Client: What is the starting design, and how does it sit on the target?

The target is an HD/PDEase domain-containing protein from Clostridium gasigenes: MERVNKILYNKKYKDLLNKLNEIEKERVFCKHNMEHFLDVARIAYIKVLEEGLNYNKEVIYAIALLHDMGRVLQYENGTPHEMGSITIAKDILDEIDFSLEEKELIIESIKDHRGEGSSQLSKIISKSDKLSRKCFICDSQKDCYWDKSKKNMEIII

The starting design is a 66-residue minibinder: QLTEAEIEEAARLMARLPPGERGRLAFDLTQKAQPNRPIDDEEEDRIYRMSDAEVIAEVRRRRARQ

The predicted pose of the binder on its target:
């Protein structure tokens, strides 16, 4: 997990993560934080293993850690968050020893993670993003009128 | 409950704000119109891309359901 920790301790990444947490400090529902990113990574990797797929663990975790960082740019400048995440990811990945093919896969998966992706991995990431919400222990559950079909009220992974 | 006066003031502000601040106002107004129904990530992205007129229409729809 050396390459994932290079992302985690990258100065730009740490600054963006701190900004995101501060901007979302008053957010009542479904915050975008490290707990969420790690849940997405773990769920996606479990799905890869259960389906017998051959995606690298560090690639999956890199996607999860980077995929929402563009929300800072959306909040600050209005940039679409998936495009902001691609820009941030390219900049950070230039400092890290992923292969060209791995970098291309990370970027593609971030671009398509809203569930409209053409690749198998982007679809796994999109599903894992939705499954990461622990609605069964959410502190705001009583006040949440989210559609019943969107709530994760059971442990399935 | 979000008032019509608050909606009209927000519309005026959105016309003048830089894109990031305009998007945050659009999101906050939409959430305030229906405070107990979360805006999911796809819907939030869509709100940031809506025109001012589309945002105001969405806000009024949500308020009517509250």
């Amino acid at each position: 997990m050396e390459r994932v920790n290079k992302i985690l301790y990258n100065k730009k990444y740490k600054d963006l993560l701190n900004k995101l947490n501060e901007i979302e400090k008053e957010r009542v529902f479904c915050k975008h934080n490290m707990e969420h990113f790690l849940d997405v990574a773990r769920i996606a990797y479990i799905k890869v293993l259960e389906e017998g797929l051959n995606y690298n663990k560090e690639v999956i975790y890199a996607i999860a850690l980077l995929h929402d960082m563009g929300r800072v740019l959306q909040y600050e400048n209005g940039t679409p968050h998936e495009m902001g995440s691609i820009t941030i990811a390219k900049d950070i990945l230039d400092e890290i020893d992923f292969s060209l093919e791995e970098k291309e896969l990370i970027i593609e998966s971030i671009k398509d993670h809203r569930g409209e992706g053409s690749s198998q991995l982007s679809k796994i990431i999109s599903k894992s993003d939705k499954l990461s919400r622990k609605c069964f222990i959410c502190d705001s559950q009583k006040d949440c009128y989210w559609d019943k079909s969107k709530k994760n009220m059971e442990i399935i992974i | 409950q979000l008032t019509e006066a608050e909606i009209e003031e927000a519309a005026r502000l959105m016309a003048r704000l830089p894109p990031g601040e305009r998007g945050r106002l659009a999101f906050d107004l939409t959430q305030k119109a229906q405070p107990n129904r979360p805006i999911d990530d796809e819907e939030e992205d869509r709100i940031y891309r809506m025109s001012d007129a589309e945002v105001i229409a969405e806000v009024r729809r949500r308020r009517a359901r509250q």

Consultant: The structures and binding effects here are all computed, not measured. A binder loop carrying N36, P38 and D40 lies against target F29, D143 to W146, and K150. On the binder's third helix, D41, E44 and D45 form salt bridges with target R71. Binder Y48 rests on target Q74, and R24, on the second helix, touches target Y75.

Client: Binder N36 packs against target D143 and Y145, and its backbone hydrogen bonds to that of Y145. Is N36->K a gain or a loss?

Consultant: A large predicted loss. The variant has no reliable placement on the target. Lysine might seem to suit the acidic D143, but its long chain may fit poorly where the two backbones meet.

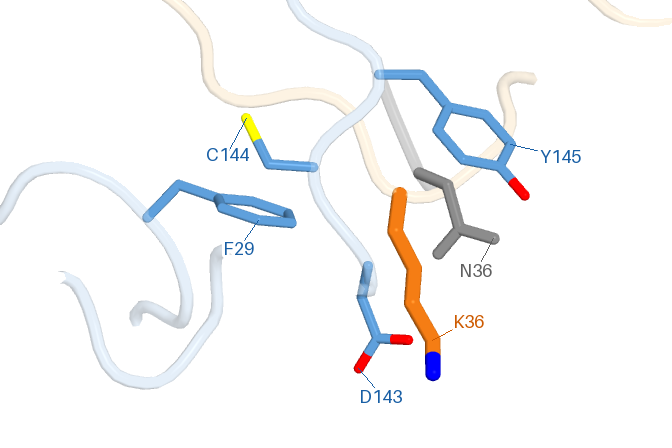
N36->K laid onto the starting pose near target F29 and D143 to Y145, with the old side chain gray, the new one orange and target residues blue. The close-ups each come from a single predicted structure, whose polar contacts are dashed; the discussion ignores those that don't recur across predictions.

Client: Does N36->D, at that same contact with D143 and Y145, hurt binding?

Consultant: Yes, it is predicted to hurt, and the pose is uncertain. Aspartate keeps asparagine's size, but loses the amide's hydrogen bond donor and would probably put a negative charge beside target D143.

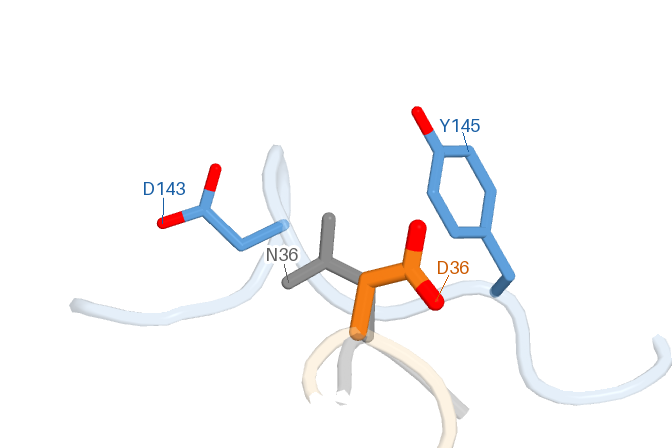
N36->D beside target D143 and Y145.

Client: Does N36->R make the binder stick better to that loop?

Consultant: No, predicted binding is far worse, with no dependable pose. Both long, positive residues fare worse than aspartate, which suggests the site favors something compact and neutral. The starting design remains the current lead.

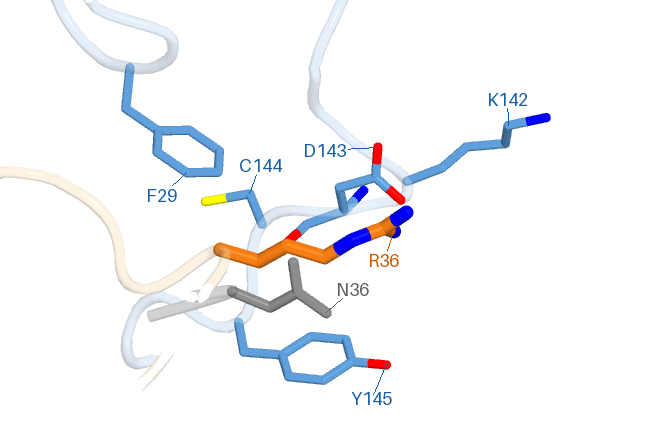
N36->R laid onto the starting pose near target F29 and K142 to Y145.

Client: Binder D45 forms a salt bridge with target R71 and hydrogen bonds to Q74 and H81, though it lies near the like-charged E82. Is the D45->R variant a better binder?

Consultant: No, it is predicted to be poorer, and its placement is unresolved. Arginine could pair with E82, but giving up the salt bridge and facing R71 with a positive charge probably costs more.

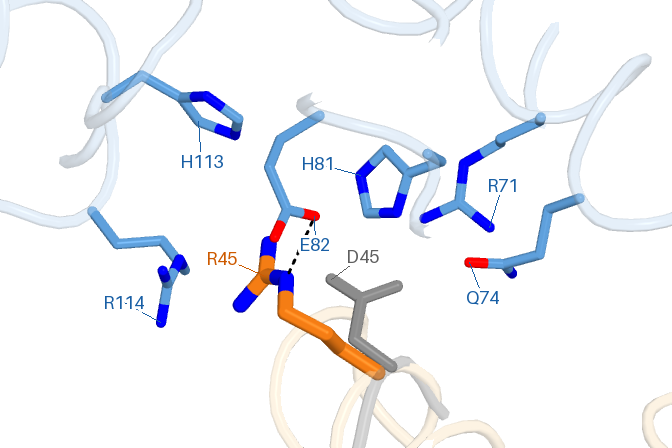
D45->R among target R71, Q74, H81 and E82.

Client: Binder D28, on the second helix, has no lasting target contact. Does D28->S retain, exceed or fall short of the current lead's binding?

Consultant: It exceeds it in the prediction, and is carried forward. Serine makes no lasting contact either, but binder P38 gains a backbone hydrogen bond to target W146, and binder D41 packs against target R114. The effect seems indirect, perhaps a change in how the binder settles.

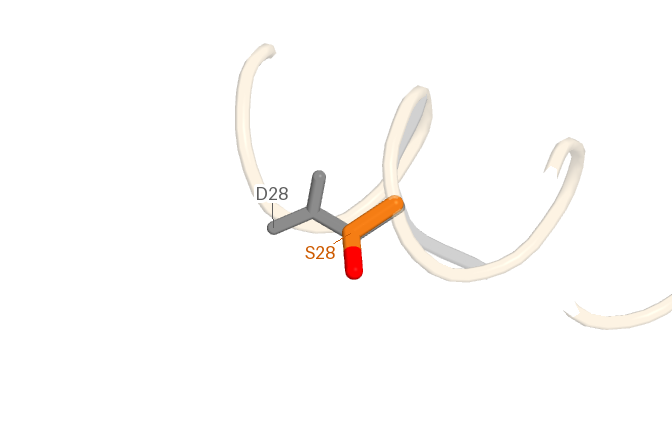
D28->S, with no target residue close enough to draw.

Client: Binder P38 has that hydrogen bond and nestles against target F29, C144 and W146. How would binding shift with P38->M?

Consultant: It would be expected to weaken. Methionine touches only target F29 and C30. Binder R37 picks up target Y145, but binder N36 loses its packing and backbone bond there, and binder D41 leaves target R114. Proline's rigid ring probably shapes the loop for its neighbors too.

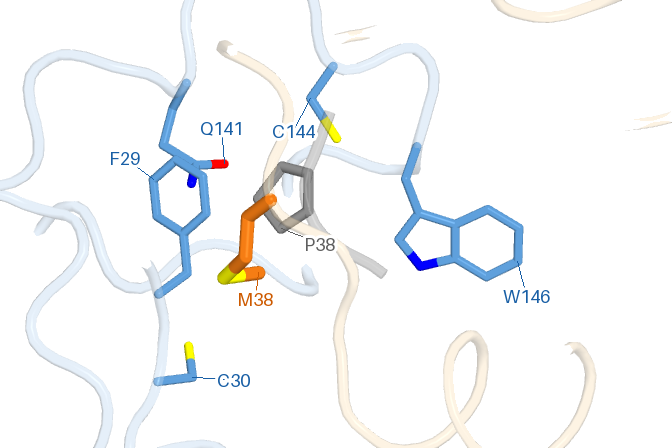
P38->M near target F29, C30, C144 and W146.

Client: Binder Y48 now lies against target Q74 and Y75. Is Y48->M a gain or a loss?

Consultant: Computationally a wash, so the tyrosine stays. Methionine covers the same two residues, suggesting an aromatic ring is not essential. Elsewhere, binder R24 trades its hydrogen bond to target Y75 for a salt bridge with target E26, binder Q31 bonds to E26's backbone, and binder F27 meets target R27.

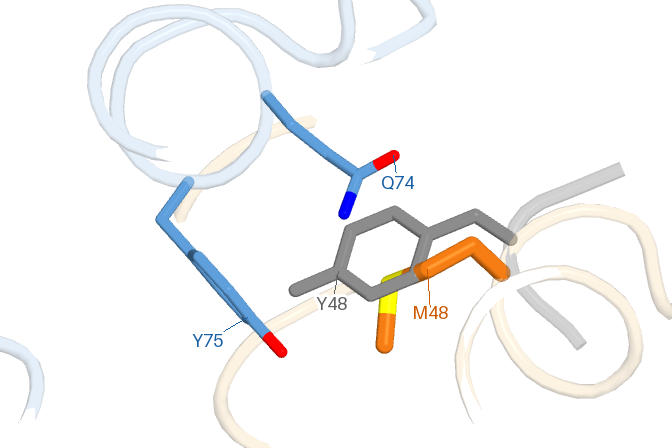
Y48->M against target Q74 and Y75.

Client: Binder L2 has no lasting contact, while R37, in the interface loop, pairs with target D147 but sits near the positive K150. Do L2->I and R37->M together hurt binding?

Consultant: No, they are predicted to help greatly, and this variant becomes the current lead. I2 stays off the interface, while M37 lies against target Y145 and W146. Covering those aromatic rings and removing the repulsion from K150 plausibly outweighs the lost salt bridge, though this variant alone cannot separate the two mutations.

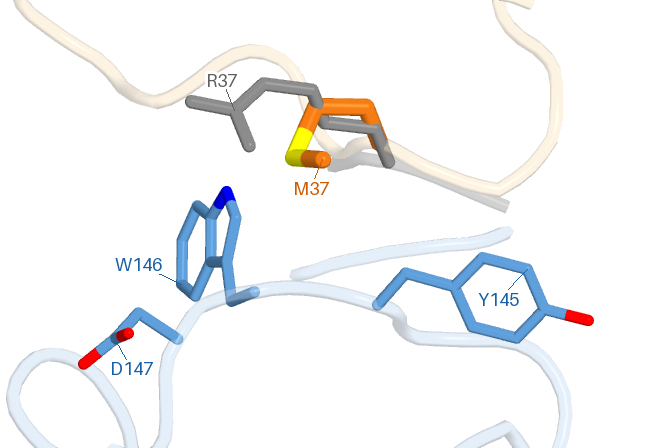
R37->M near target Y145, W146 and D147.

Client: Besides that M37 packing, binder N36 now hydrogen bonds to the backbones of both target D143 and Y145. Does N36->P with M37->R make the binder stick better?

Consultant: No, modelled binding is much worse, and no trustworthy pose emerges. Proline has neither a backbone NH nor a side-chain amide to donate hydrogen bonds, and arginine may undo the packing on the aromatic rings. Either could contribute.

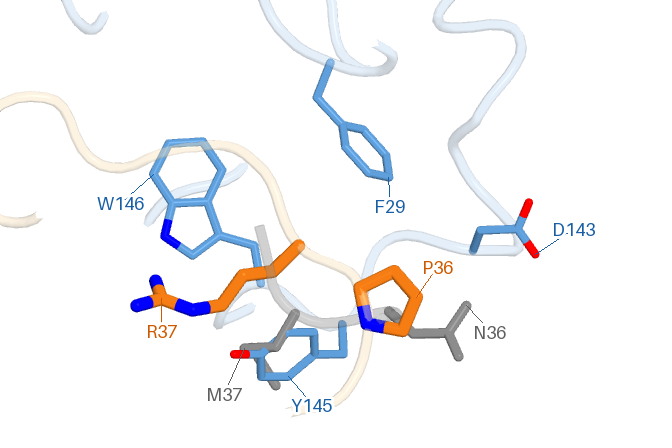
N36->P and M37->R near target F29, D143, Y145 and W146.

Client: Binder E44 forms salt bridges with target R27 and R71. Is the E44->R variant a better binder than the current lead?

Consultant: No, it is predicted to be far poorer, without a settled pose. The likely cause is that two attractions become repulsions, with a third arginine set between the target's two.

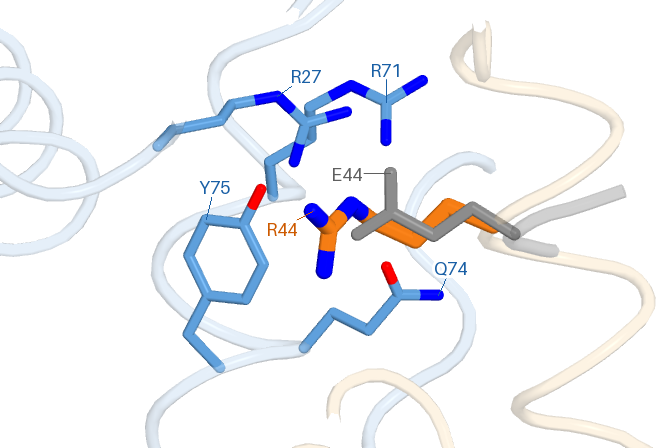
E44->R laid onto the earlier design's pose near target R27, R71, Q74 and Y75.

Client: Binder Q31, on the second helix, leans on target F29. Does Q31->Y retain, exceed or fall short of the current lead's binding?

Consultant: It falls far short in the prediction. Tyrosine touches target V28 as well as F29, so the contacts do not explain the drop. The bulky ring may interfere with how the rest of the binder sits.

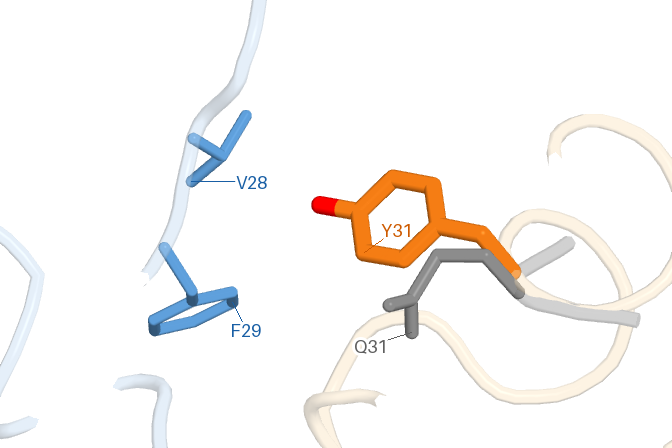
Q31->Y beside target V28 and F29.

Client: Binder A15, on the first helix, has no lasting contact, and G20, on the second, just grazes target Q74 to G78. How would binding shift with A15->R and G20->E?

Consultant: It would be expected to weaken sharply. R15 stays clear of the target, while E20 presses against target E76 and N77. Adding bulk and negative charge beside E76 is a plausible cause, but the two mutations cannot be judged separately.

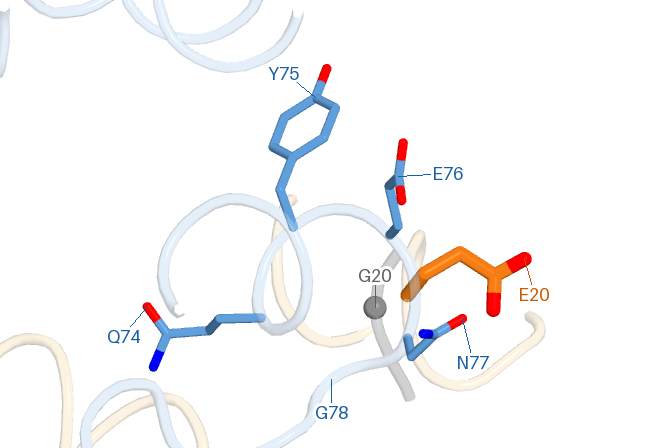
G20->E near target Q74 to G78.

Client: Binder R49, on the third helix, paired with target E82 at the start, but has no lasting contact in the current lead. Is R49->E a gain or a loss?

Consultant: A predicted gain, and it is carried forward. Glutamate only brushes target P80, which explains little. Extra negative charge may suit a helix that faces the target's arginines.

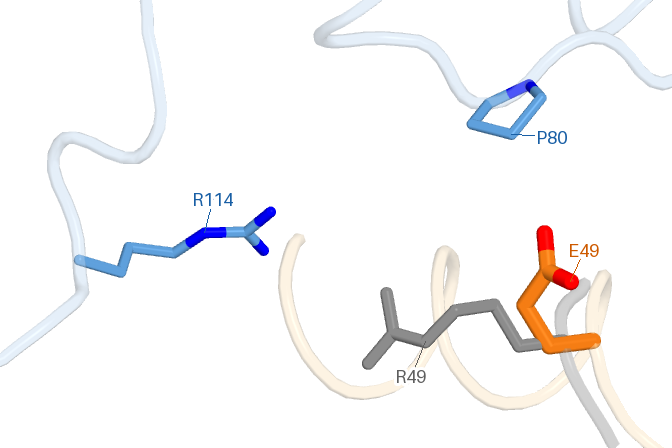
R49->E near target P80 and R114.

Client: Binder D45 still pairs with target R71 and bonds to Q74 and H81. Does D45->S hurt binding?

Consultant: Yes, the predicted loss is large. Serine hydrogen bonds to target H81 and E82, and binder Y48 reaches target G78. However, the R71 salt bridge and the Q74 bond disappear, and binder D41 stops packing on R71. Together with D45->R, this suggests the negative charge matters here.

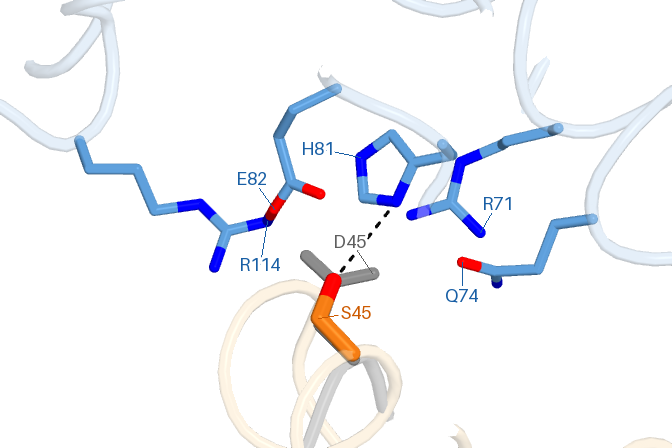
D45->S among target R71, Q74, H81 and E82.

Client: Back at binder Q31, which rests on target F29, does Q31->E make the binder stick better?

Consultant: No, computed binding is worse. Glutamate keeps no regular target contact. It has nearly glutamine's shape, but a charged tip probably prefers water to an aromatic face.

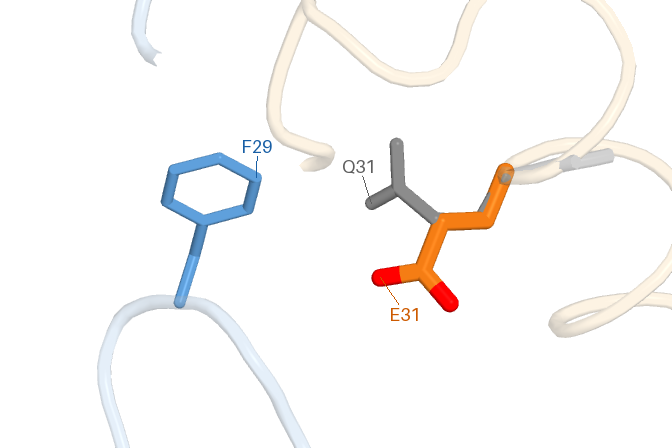
Q31->E near target F29.

Client: Is the Q31->N variant, with a different amide facing F29, a better binder?

Consultant: No, it is predicted to be poorer. Asparagine also loses the contact, probably because it is one carbon shorter. With the tyrosine and glutamate results, this points to a slender, neutral side chain of glutamine's length.

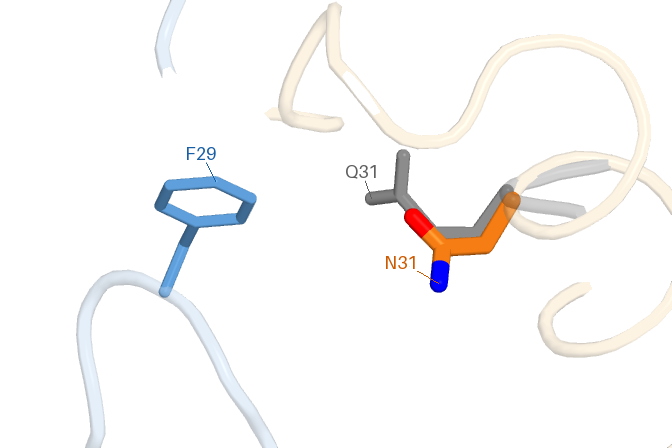
Q31->N near target F29.

Client: Binder M37 lies on target Y145 and W146. Does M37->R by itself retain, exceed or fall short of the current lead's binding?

Consultant: It is predicted to fall short. Arginine loses that packing and sits near the like-charged target K150. Since I2 is still present, this supports methionine as a contributor to the earlier paired gain. The drop is milder than when N36->P accompanied it, hinting that the proline did harm of its own.

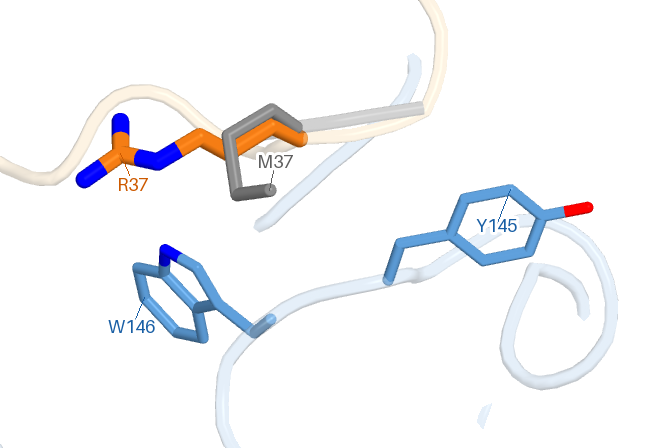
M37->R beside target Y145 and W146.

Client: Binder E49 makes only glancing contact with target P80. How would binding shift with E49->L?

Consultant: It would be expected to weaken, so glutamate stays. Leucine merely skims P80 too, and the contacts leave the difference unexplained. Glutamate's advantage over both leucine and arginine would fit a longer-range charge effect.

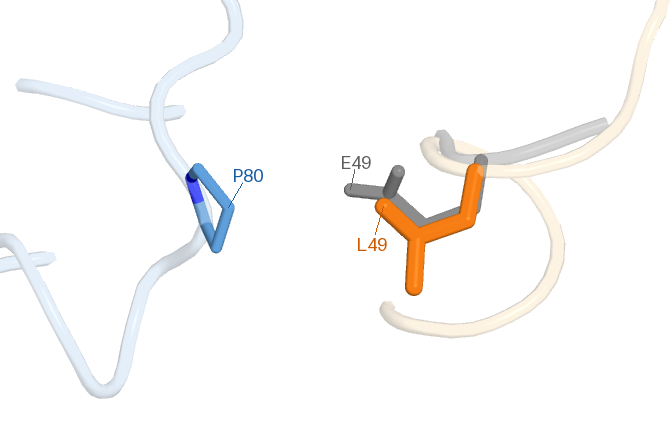
E49->L near target P80.

Client: Which design is best overall?

Consultant: The one carrying L2->I, D28->S, R37->M and R49->E. It is predicted to bind far better than the starting design, with a confidently modelled interface.

Its sequence is: QITEAEIEEAARLMARLPPGERGRLAFSLTQKAQPNMPIDDEEEDRIYEMSDAEVIAEVRRRRARQ

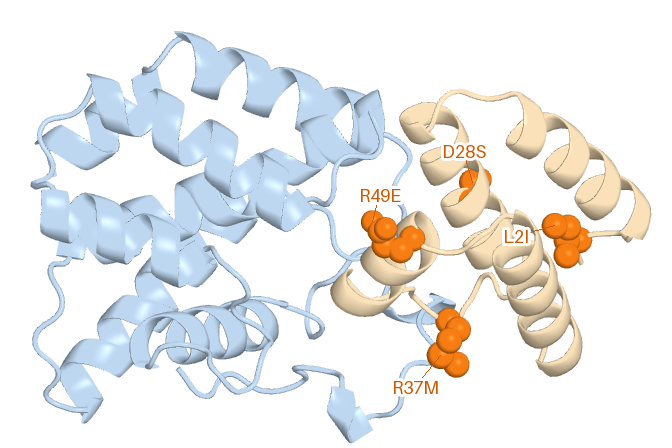
The final complex, with the target pale blue, the binder pale orange and side chains that differ from the start as orange spheres.

Client: What does this target want from a binder?

Consultant: The predictions favor two anchors. One is a loop fitted to target F29 and D143 to W146: a compact, neutral asparagine at binder position 36, a hydrophobic methionine at 37 and a rigid proline at 38. Binder D40 pairs with target K150 alongside, and binder Q31 reaches F29. The other is an acidic helix face, with binder D41, E44 and D45 gathered around target R71, and E44 also engaging target R27.

Around those anchors, the predictions accept tyrosine or methionine at binder position 48, and favor serine at 28 and glutamate at 49 despite little direct contact. They disfavor charge at 36, arginine at 37, a flexible replacement for P38, and a bulkier, shorter or acidic residue at 31. They also argue against giving up the negative charge at 44 or 45, even in exchange for a new hydrogen bond.